# Antibody variants against a DUF2812 domain-containing protein

An aspartate near the end of a helix marks this site on a DUF2812 domain-containing protein from Alteromonadaceae. Beside it lie valines from the same helix and a loop bearing both charged and nonpolar side chains.

Target sequence: MGLLTGFKKSSLEKKFRKSDWVIIQSIPFAQFEQLIVDYVDSGWEIEDDYVRLQEDTPKWECILKKGTSILTCIWTMKAHGQVYGPSRVLNGLAEKLNMKPTTTISQPWF

Starting antibody Fv: VH: QITLKESGPTLVKPTQTLTLTCTFSGFPLDPRRTAISWIRQPPGKALEWLASIYRRGGKTYNPSLKSRLTVTKDTSKNQVVLTMTNMDPVDTATYYCARFYDYRFDYWGQGTLVTVSS VL: DIQMTQSPSSLSTSVGDRVTITCRASQDIGHFLAWYQQKPGKAPKLLIYDATTLQSGVASRFSGSGSGTDFTFTISSLQPEDVATYFCQQSVKPHPTFGQGTKLEIK

Numbering is sequential along each chain. The prefixes H: and L: denote the antibody's heavy and light chains, and unprefixed residues belong to the target. In the starting design, CDR-H2 gathered around the aspartate, Asp41, while CDR-H3, CDR-L1 and CDR-L3 met the loop from Asp48 to Gln54. Each variant was made from, and compared with, the best design so far, called the template. Every structure, gain, loss and tie described here was computed rather than measured.

## 1. L:Pro94Met

With L:Pro94Met in CDR-L3, the variant scored above the starting design and became the template. Proline had rested against Tyr50; methionine kept that contact and also reached Val37 and Val40, probably covering this nonpolar patch more fully. Elsewhere, L:His95 met Asp48, and H:Arg32 loosened from Gln34.

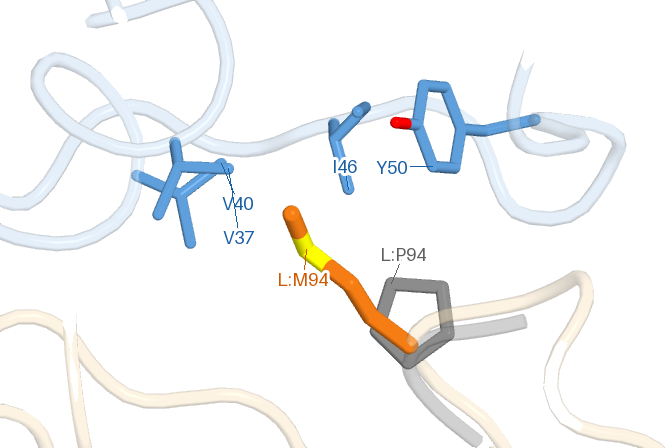
L:Pro94Met beside Val37, Val40 and Tyr50, with the old side chain gray, the new one orange and target residues blue. These views use one predicted model apiece and draw its polar contacts as dashes; the text counts only contacts that most of the models share.

## 2. H:Arg33Gly

The CDR-H1 variant H:Arg33Gly was predicted to bind better, and the mutation was carried forward. In the template, arginine only grazed Gln34 and Val37, whereas glycine hydrogen-bonded to Asp41 through its backbone. Shedding a bulky side chain may have let the main chain approach, although H:Arg55 lost its backbone bond to Asp41 and L:Lys93 its contact with Tyr50.

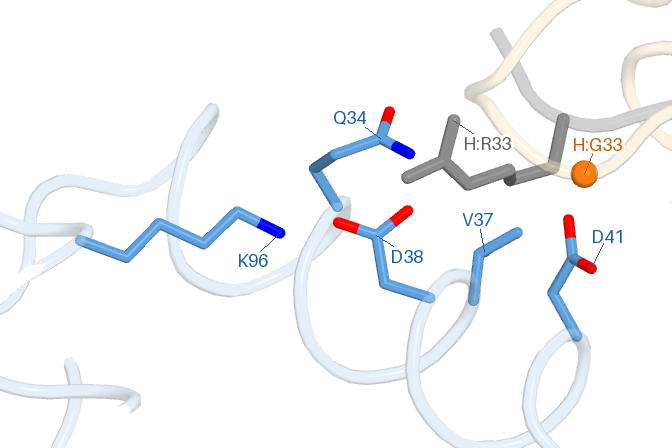
H:Arg33Gly with Gln34, Val37 and Asp41.

## 3. L:Phe32Tyr

L:Phe32Tyr in CDR-L1 scored about level with the template and was not kept. Both rings lay against Arg52 and Gln54. Tyrosine added a hydrogen bond to the Leu53 backbone, and H:Tyr103 gained contact with Val37. The new bond may merely have repaid the cost of taking the hydroxyl out of water.

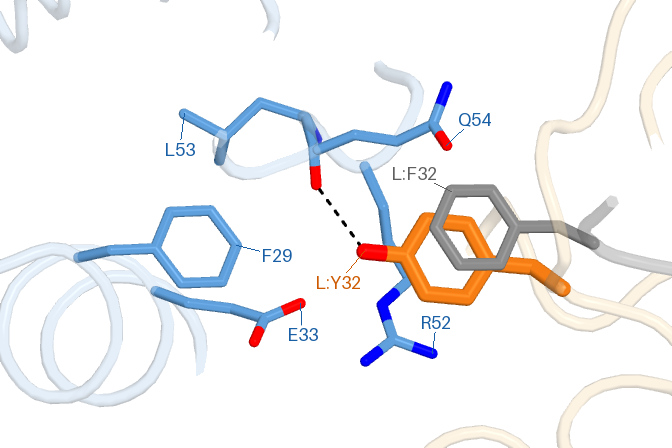
L:Phe32Tyr with Arg52, Leu53 and Gln54.

## 4. H:Arg32Pro and H:Arg55Gln

Together, H:Arg32Pro in CDR-H1 and H:Arg55Gln in CDR-H2 made binding more likely, by the model, and both entered the template. Proline, like the arginine before it, only brushed the helix. At H:55, a marginal contact became a backbone hydrogen bond to Asp41. That bond or a stiffer CDR-H1 could explain the gain, but neither mutation was tested alone.

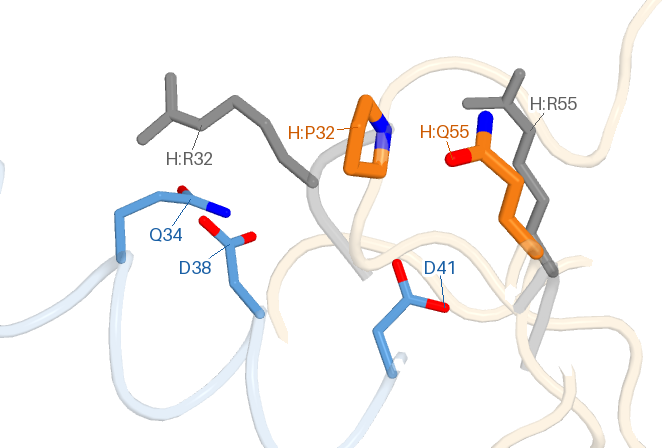
H:Arg32Pro and H:Arg55Gln with Gln34, Asp38 and Asp41.

## 5. H:Arg56Lys

H:Arg56Lys in CDR-H2 left predicted binding essentially unchanged, so arginine stayed. Lysine reproduced both the backbone hydrogen bond to Asp41 and the packing against it. It also left a positive charge near Lys96, so any repulsion there presumably persisted.

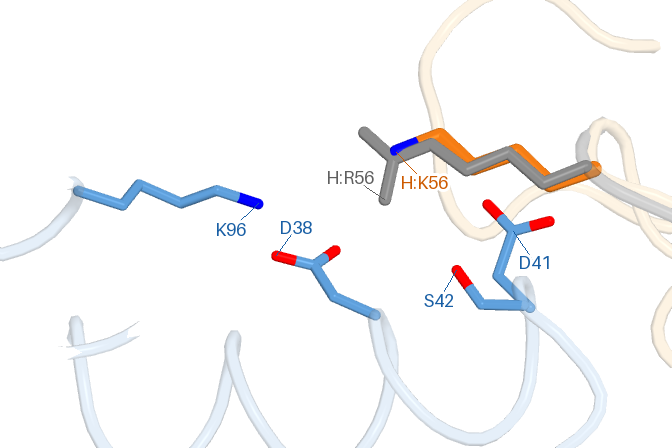
H:Arg56Lys with Asp38, Asp41 and Lys96.

## 6. H:Tyr54His

The CDR-H2 mutation H:Tyr54His scored below the template and was set aside. Tyrosine had covered Val40 and Asp41, but the smaller, more polar histidine reached only Asp41. H:Gly33 and H:Arg56 also lost their backbone bonds to Asp41, suggesting that the larger ring helped seat both loops.

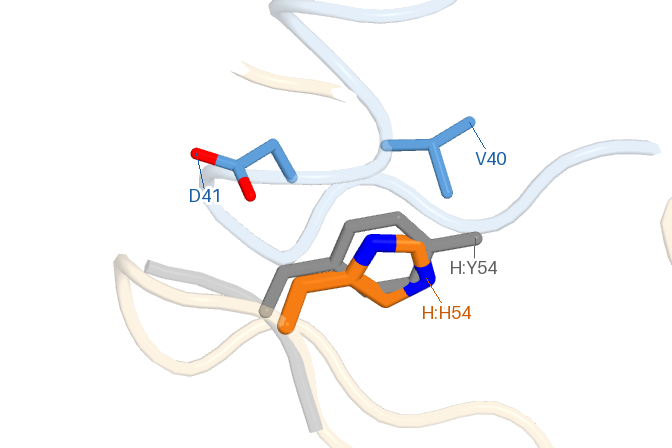
H:Tyr54His with Val40 and Asp41.

## 7. H:Asp102Asn

With H:Asp102Asn in CDR-H3, the antibody was about as likely to bind, by the model, and the template stood. A salt bridge to Arg52 gave way to a glancing contact. The charge pair apparently contributed little overall, as often happens where water competes for both partners.

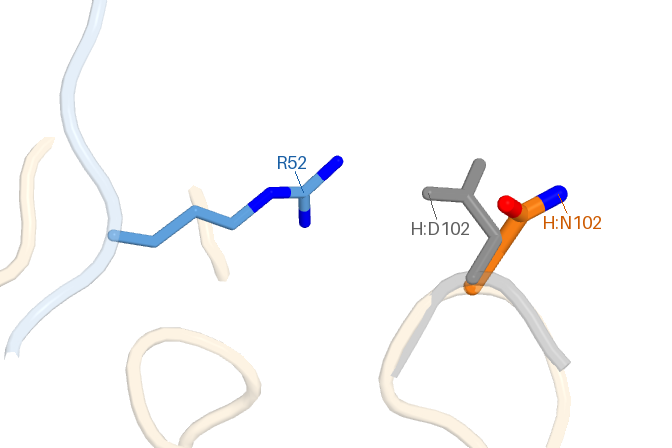
H:Asp102Asn with Arg52.

## 8. L:Ser91Trp

The CDR-L3 variant L:Ser91Trp was predicted to bind worse and was dropped. Serine's backbone had hydrogen-bonded to Arg52, which tryptophan scarcely reached. The bonds from L:His31 to Gln54 and from L:Lys93 to Asp48 also disappeared, although H:Arg56 no longer lay near Lys96. The bulky indole probably shifted the light chain against the target loop.

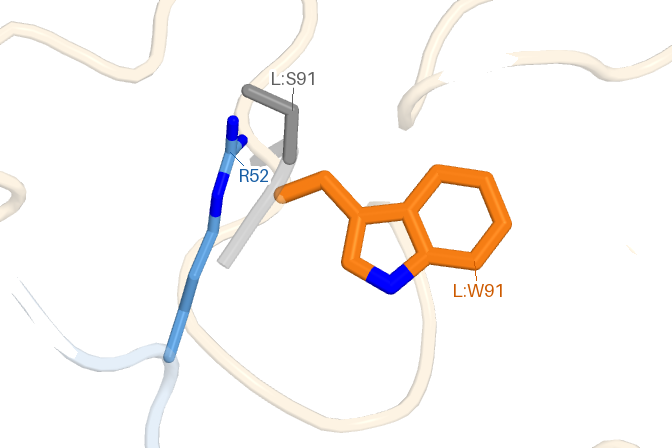
L:Ser91Trp with Arg52.

## 9. L:Lys93Ile

L:Lys93Ile, also in CDR-L3, scored far below the template, and lysine was retained. Isoleucine preserved the packing against Val51 and added Tyr50, but could not replace lysine's hydrogen bond to the Asp48 backbone. That polar link seemed to matter more than extra nonpolar contact, though the branched side chain may also have strained the loop.

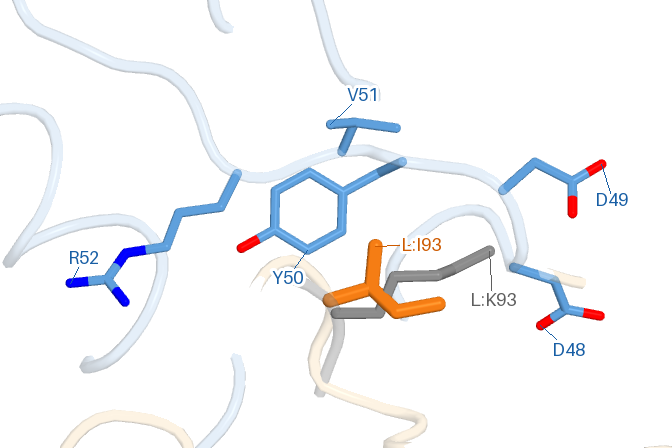
L:Lys93Ile with Asp48, Tyr50 and Val51.

## 10. H:Tyr54Asn and L:Gly30Glu

Pairing H:Tyr54Asn with L:Gly30Glu in CDR-L1 made binding far less likely, by the model, and neither was kept. The tyrosine had lain over Val40 and Asp41, while the glycine only skimmed Gln54. The variant could not be placed reliably on the target, and this comparison could not apportion the loss.

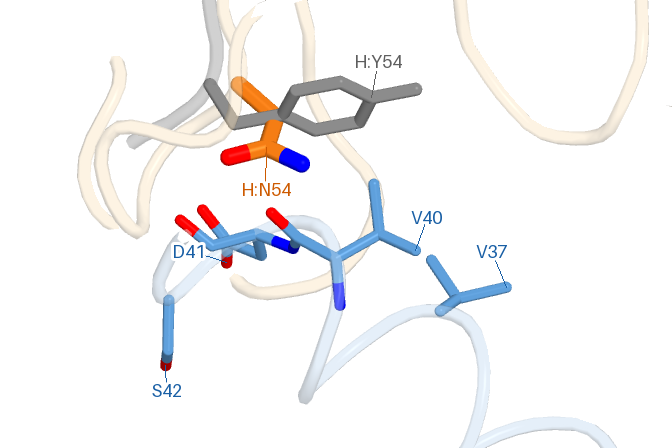
H:Tyr54Asn overlaid on the template's pose, with Val37, Val40 and Asp41.

## 11. H:Tyr54Asn

On its own, H:Tyr54Asn also scored far below the template and was discarded. Its binding geometry remained uncertain, but a short amide seemed a poor substitute for a ring over Val40. This mutation sufficed for a loss like the preceding one, leaving the effect of L:Gly30Glu unknown.

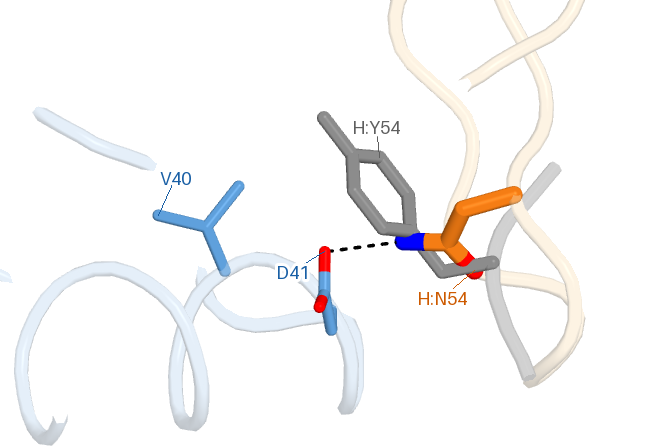
H:Tyr54Asn with Val40 and Asp41.

## 12. H:Arg56His

H:Arg56His roughly tied with the template and was not adopted. Histidine kept the backbone bond and packing at Asp41, added another hydrogen bond to it, and removed the like charge near Lys96. These seemingly favorable changes did not explain the level result.

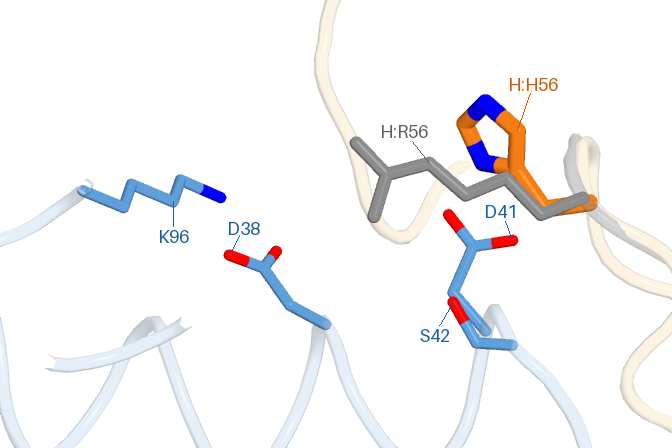
H:Arg56His with Asp38, Asp41 and Lys96.

## 13. H:Gly58Leu

Predicted binding was far worse with H:Gly58Leu in CDR-H2, so glycine remained. In the template, its main chain hydrogen-bonded directly to that of Asp41. No dependable arrangement emerged for the variant, but so close an approach plausibly left no room for leucine.

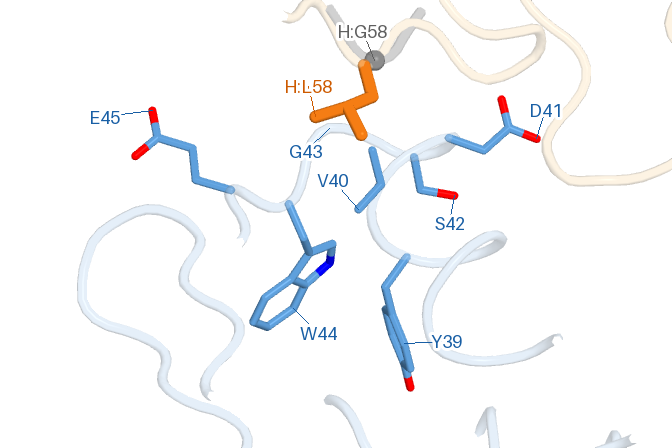
H:Gly58Leu overlaid on the template's pose, with Val40, Asp41, Ser42 and Gly43.

## 14. H:Arg56Leu

The H:Arg56Leu variant was far less likely to bind, by the model, and was not carried forward. Arginine had sat against Asp41, whereas leucine's contacts could not be assigned with confidence. Since lysine and histidine were tolerated, this polar part of the site appeared to favor a polar side chain.

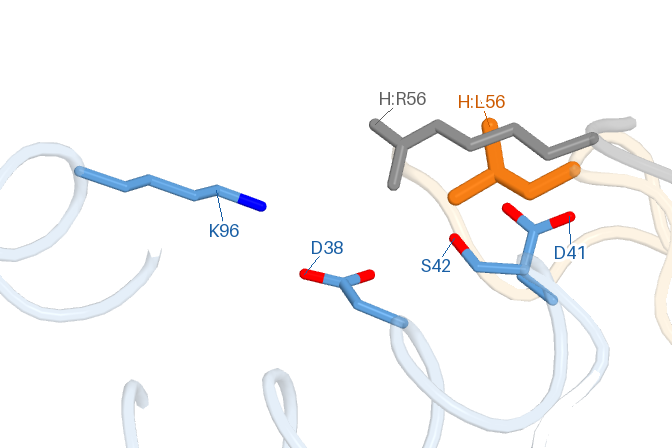
H:Arg56Leu overlaid on the template's pose, with Asp38, Asp41, Ser42 and Lys96.

## 15. H:Tyr54Thr and H:Tyr103Arg

The combination of H:Tyr54Thr and H:Tyr103Arg scored far below the template, which kept both tyrosines. H:Tyr54 had covered Val40 and Asp41, while H:Tyr103 in CDR-H3 had lain against Val37 and Arg52 and hydrogen-bonded to Tyr50. The new complex was too uncertain to interpret. Losing either ring, or bringing positive charge near Arg52, could have been responsible.

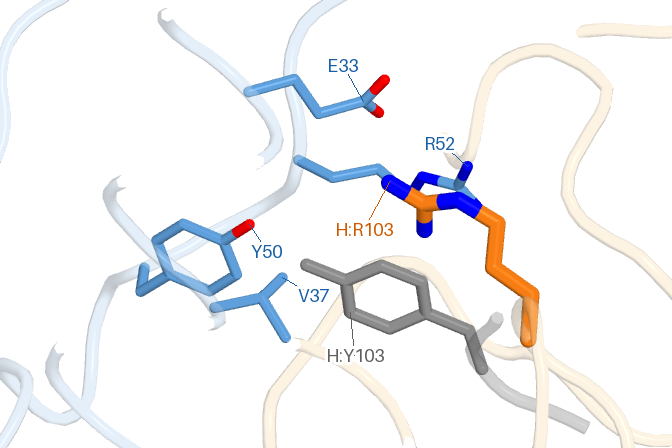
H:Tyr103Arg overlaid on the template's pose, with Val37, Tyr50 and Arg52.

## 16. H:Gly58Ala

The antibody carrying H:Gly58Ala was predicted to bind far worse and was set aside. Alanine touched Asp41 but lacked glycine's bond between the main chains, and H:Tyr54 lost contact with Val40. Together with the leucine result, this suggested that even a methyl group was too much, or that the loop required a conformation suited to glycine.

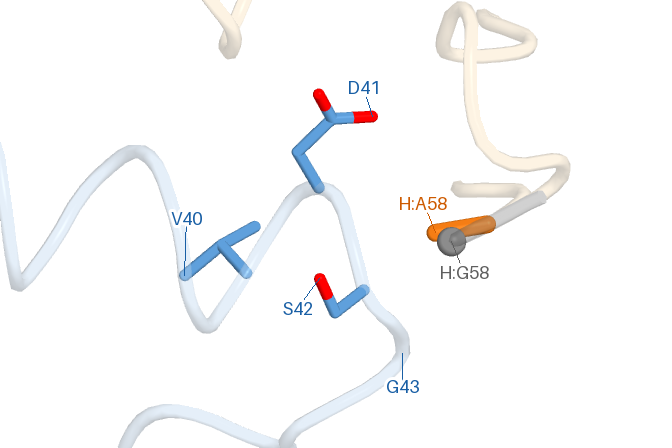
H:Gly58Ala with Val40, Asp41, Ser42 and Gly43.

## 17. H:Tyr54Trp

H:Tyr54Trp scored about the same as the template, and tyrosine was retained. Tryptophan covered Val40 and Asp41 just as tyrosine had. Given the losses in variants bearing histidine, asparagine or threonine here, the useful feature was probably a large aromatic face.

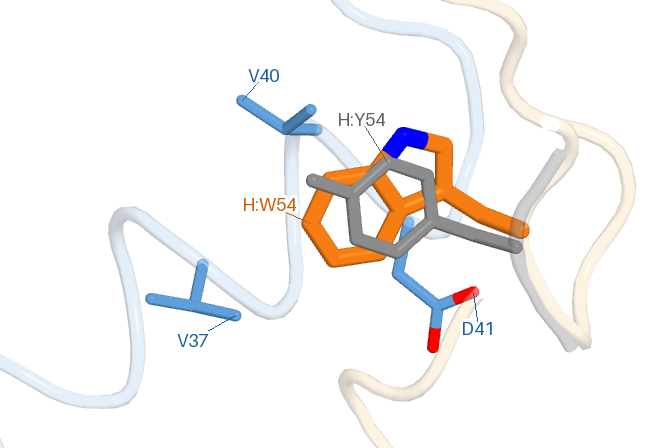
H:Tyr54Trp with Val37, Val40 and Asp41.

## The final design and the target's preferences

The best design was variant 4, which carried H:Arg32Pro, H:Arg33Gly, H:Arg55Gln and L:Pro94Met. It scored far above the starting design, and its interface was predicted with confidence.

Final sequence: VH: QITLKESGPTLVKPTQTLTLTCTFSGFPLDPPGTAISWIRQPPGKALEWLASIYQRGGKTYNPSLKSRLTVTKDTSKNQVVLTMTNMDPVDTATYYCARFYDYRFDYWGQGTLVTVSS VL: DIQMTQSPSSLSTSVGDRVTITCRASQDIGHFLAWYQQKPGKAPKLLIYDATTLQSGVASRFSGSGSGTDFTFTISSLQPEDVATYFCQQSVKMHPTFGQGTKLEIK

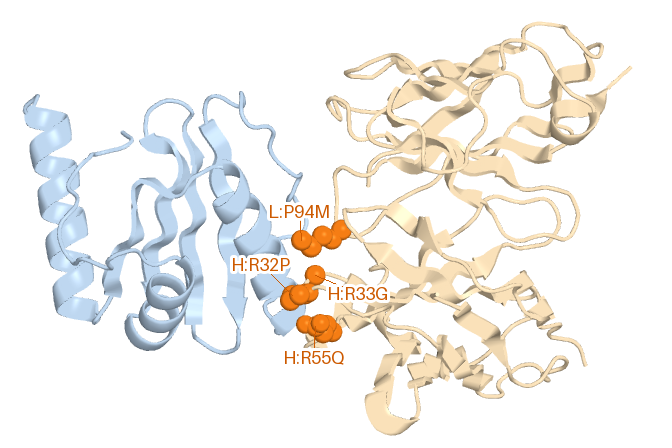
The whole final complex, with the target pale blue, the antibody pale orange and side chains that differ from the start as orange spheres.

On the helix, the predictions favored surrounding Asp41 with backbone hydrogen bonds, here from H:Gly33, H:Gln55, H:Arg56 and H:Gly58. They preferred glycine at H:33 and H:58, a large aromatic ring over Val40 at H:54, and arginine, lysine or histidine at H:56. H:Pro32 and H:Gln55 were supported only as a pair.

Between helix and loop, they favored a long nonpolar side chain at L:94, spanning Val37, Val40 and Tyr50, with H:Tyr103 also meeting this patch. Along the loop, they preferred a small serine at L:91 and a lysine at L:93 able to reach the Asp48 backbone. Either phenylalanine or tyrosine served at L:32, and the charge at H:102 was dispensable. The changes to avoid, by these predictions, were a side chain at H:58, a smaller polar residue at H:54, bulk at L:91, and branched nonpolar replacements at H:56 or L:93.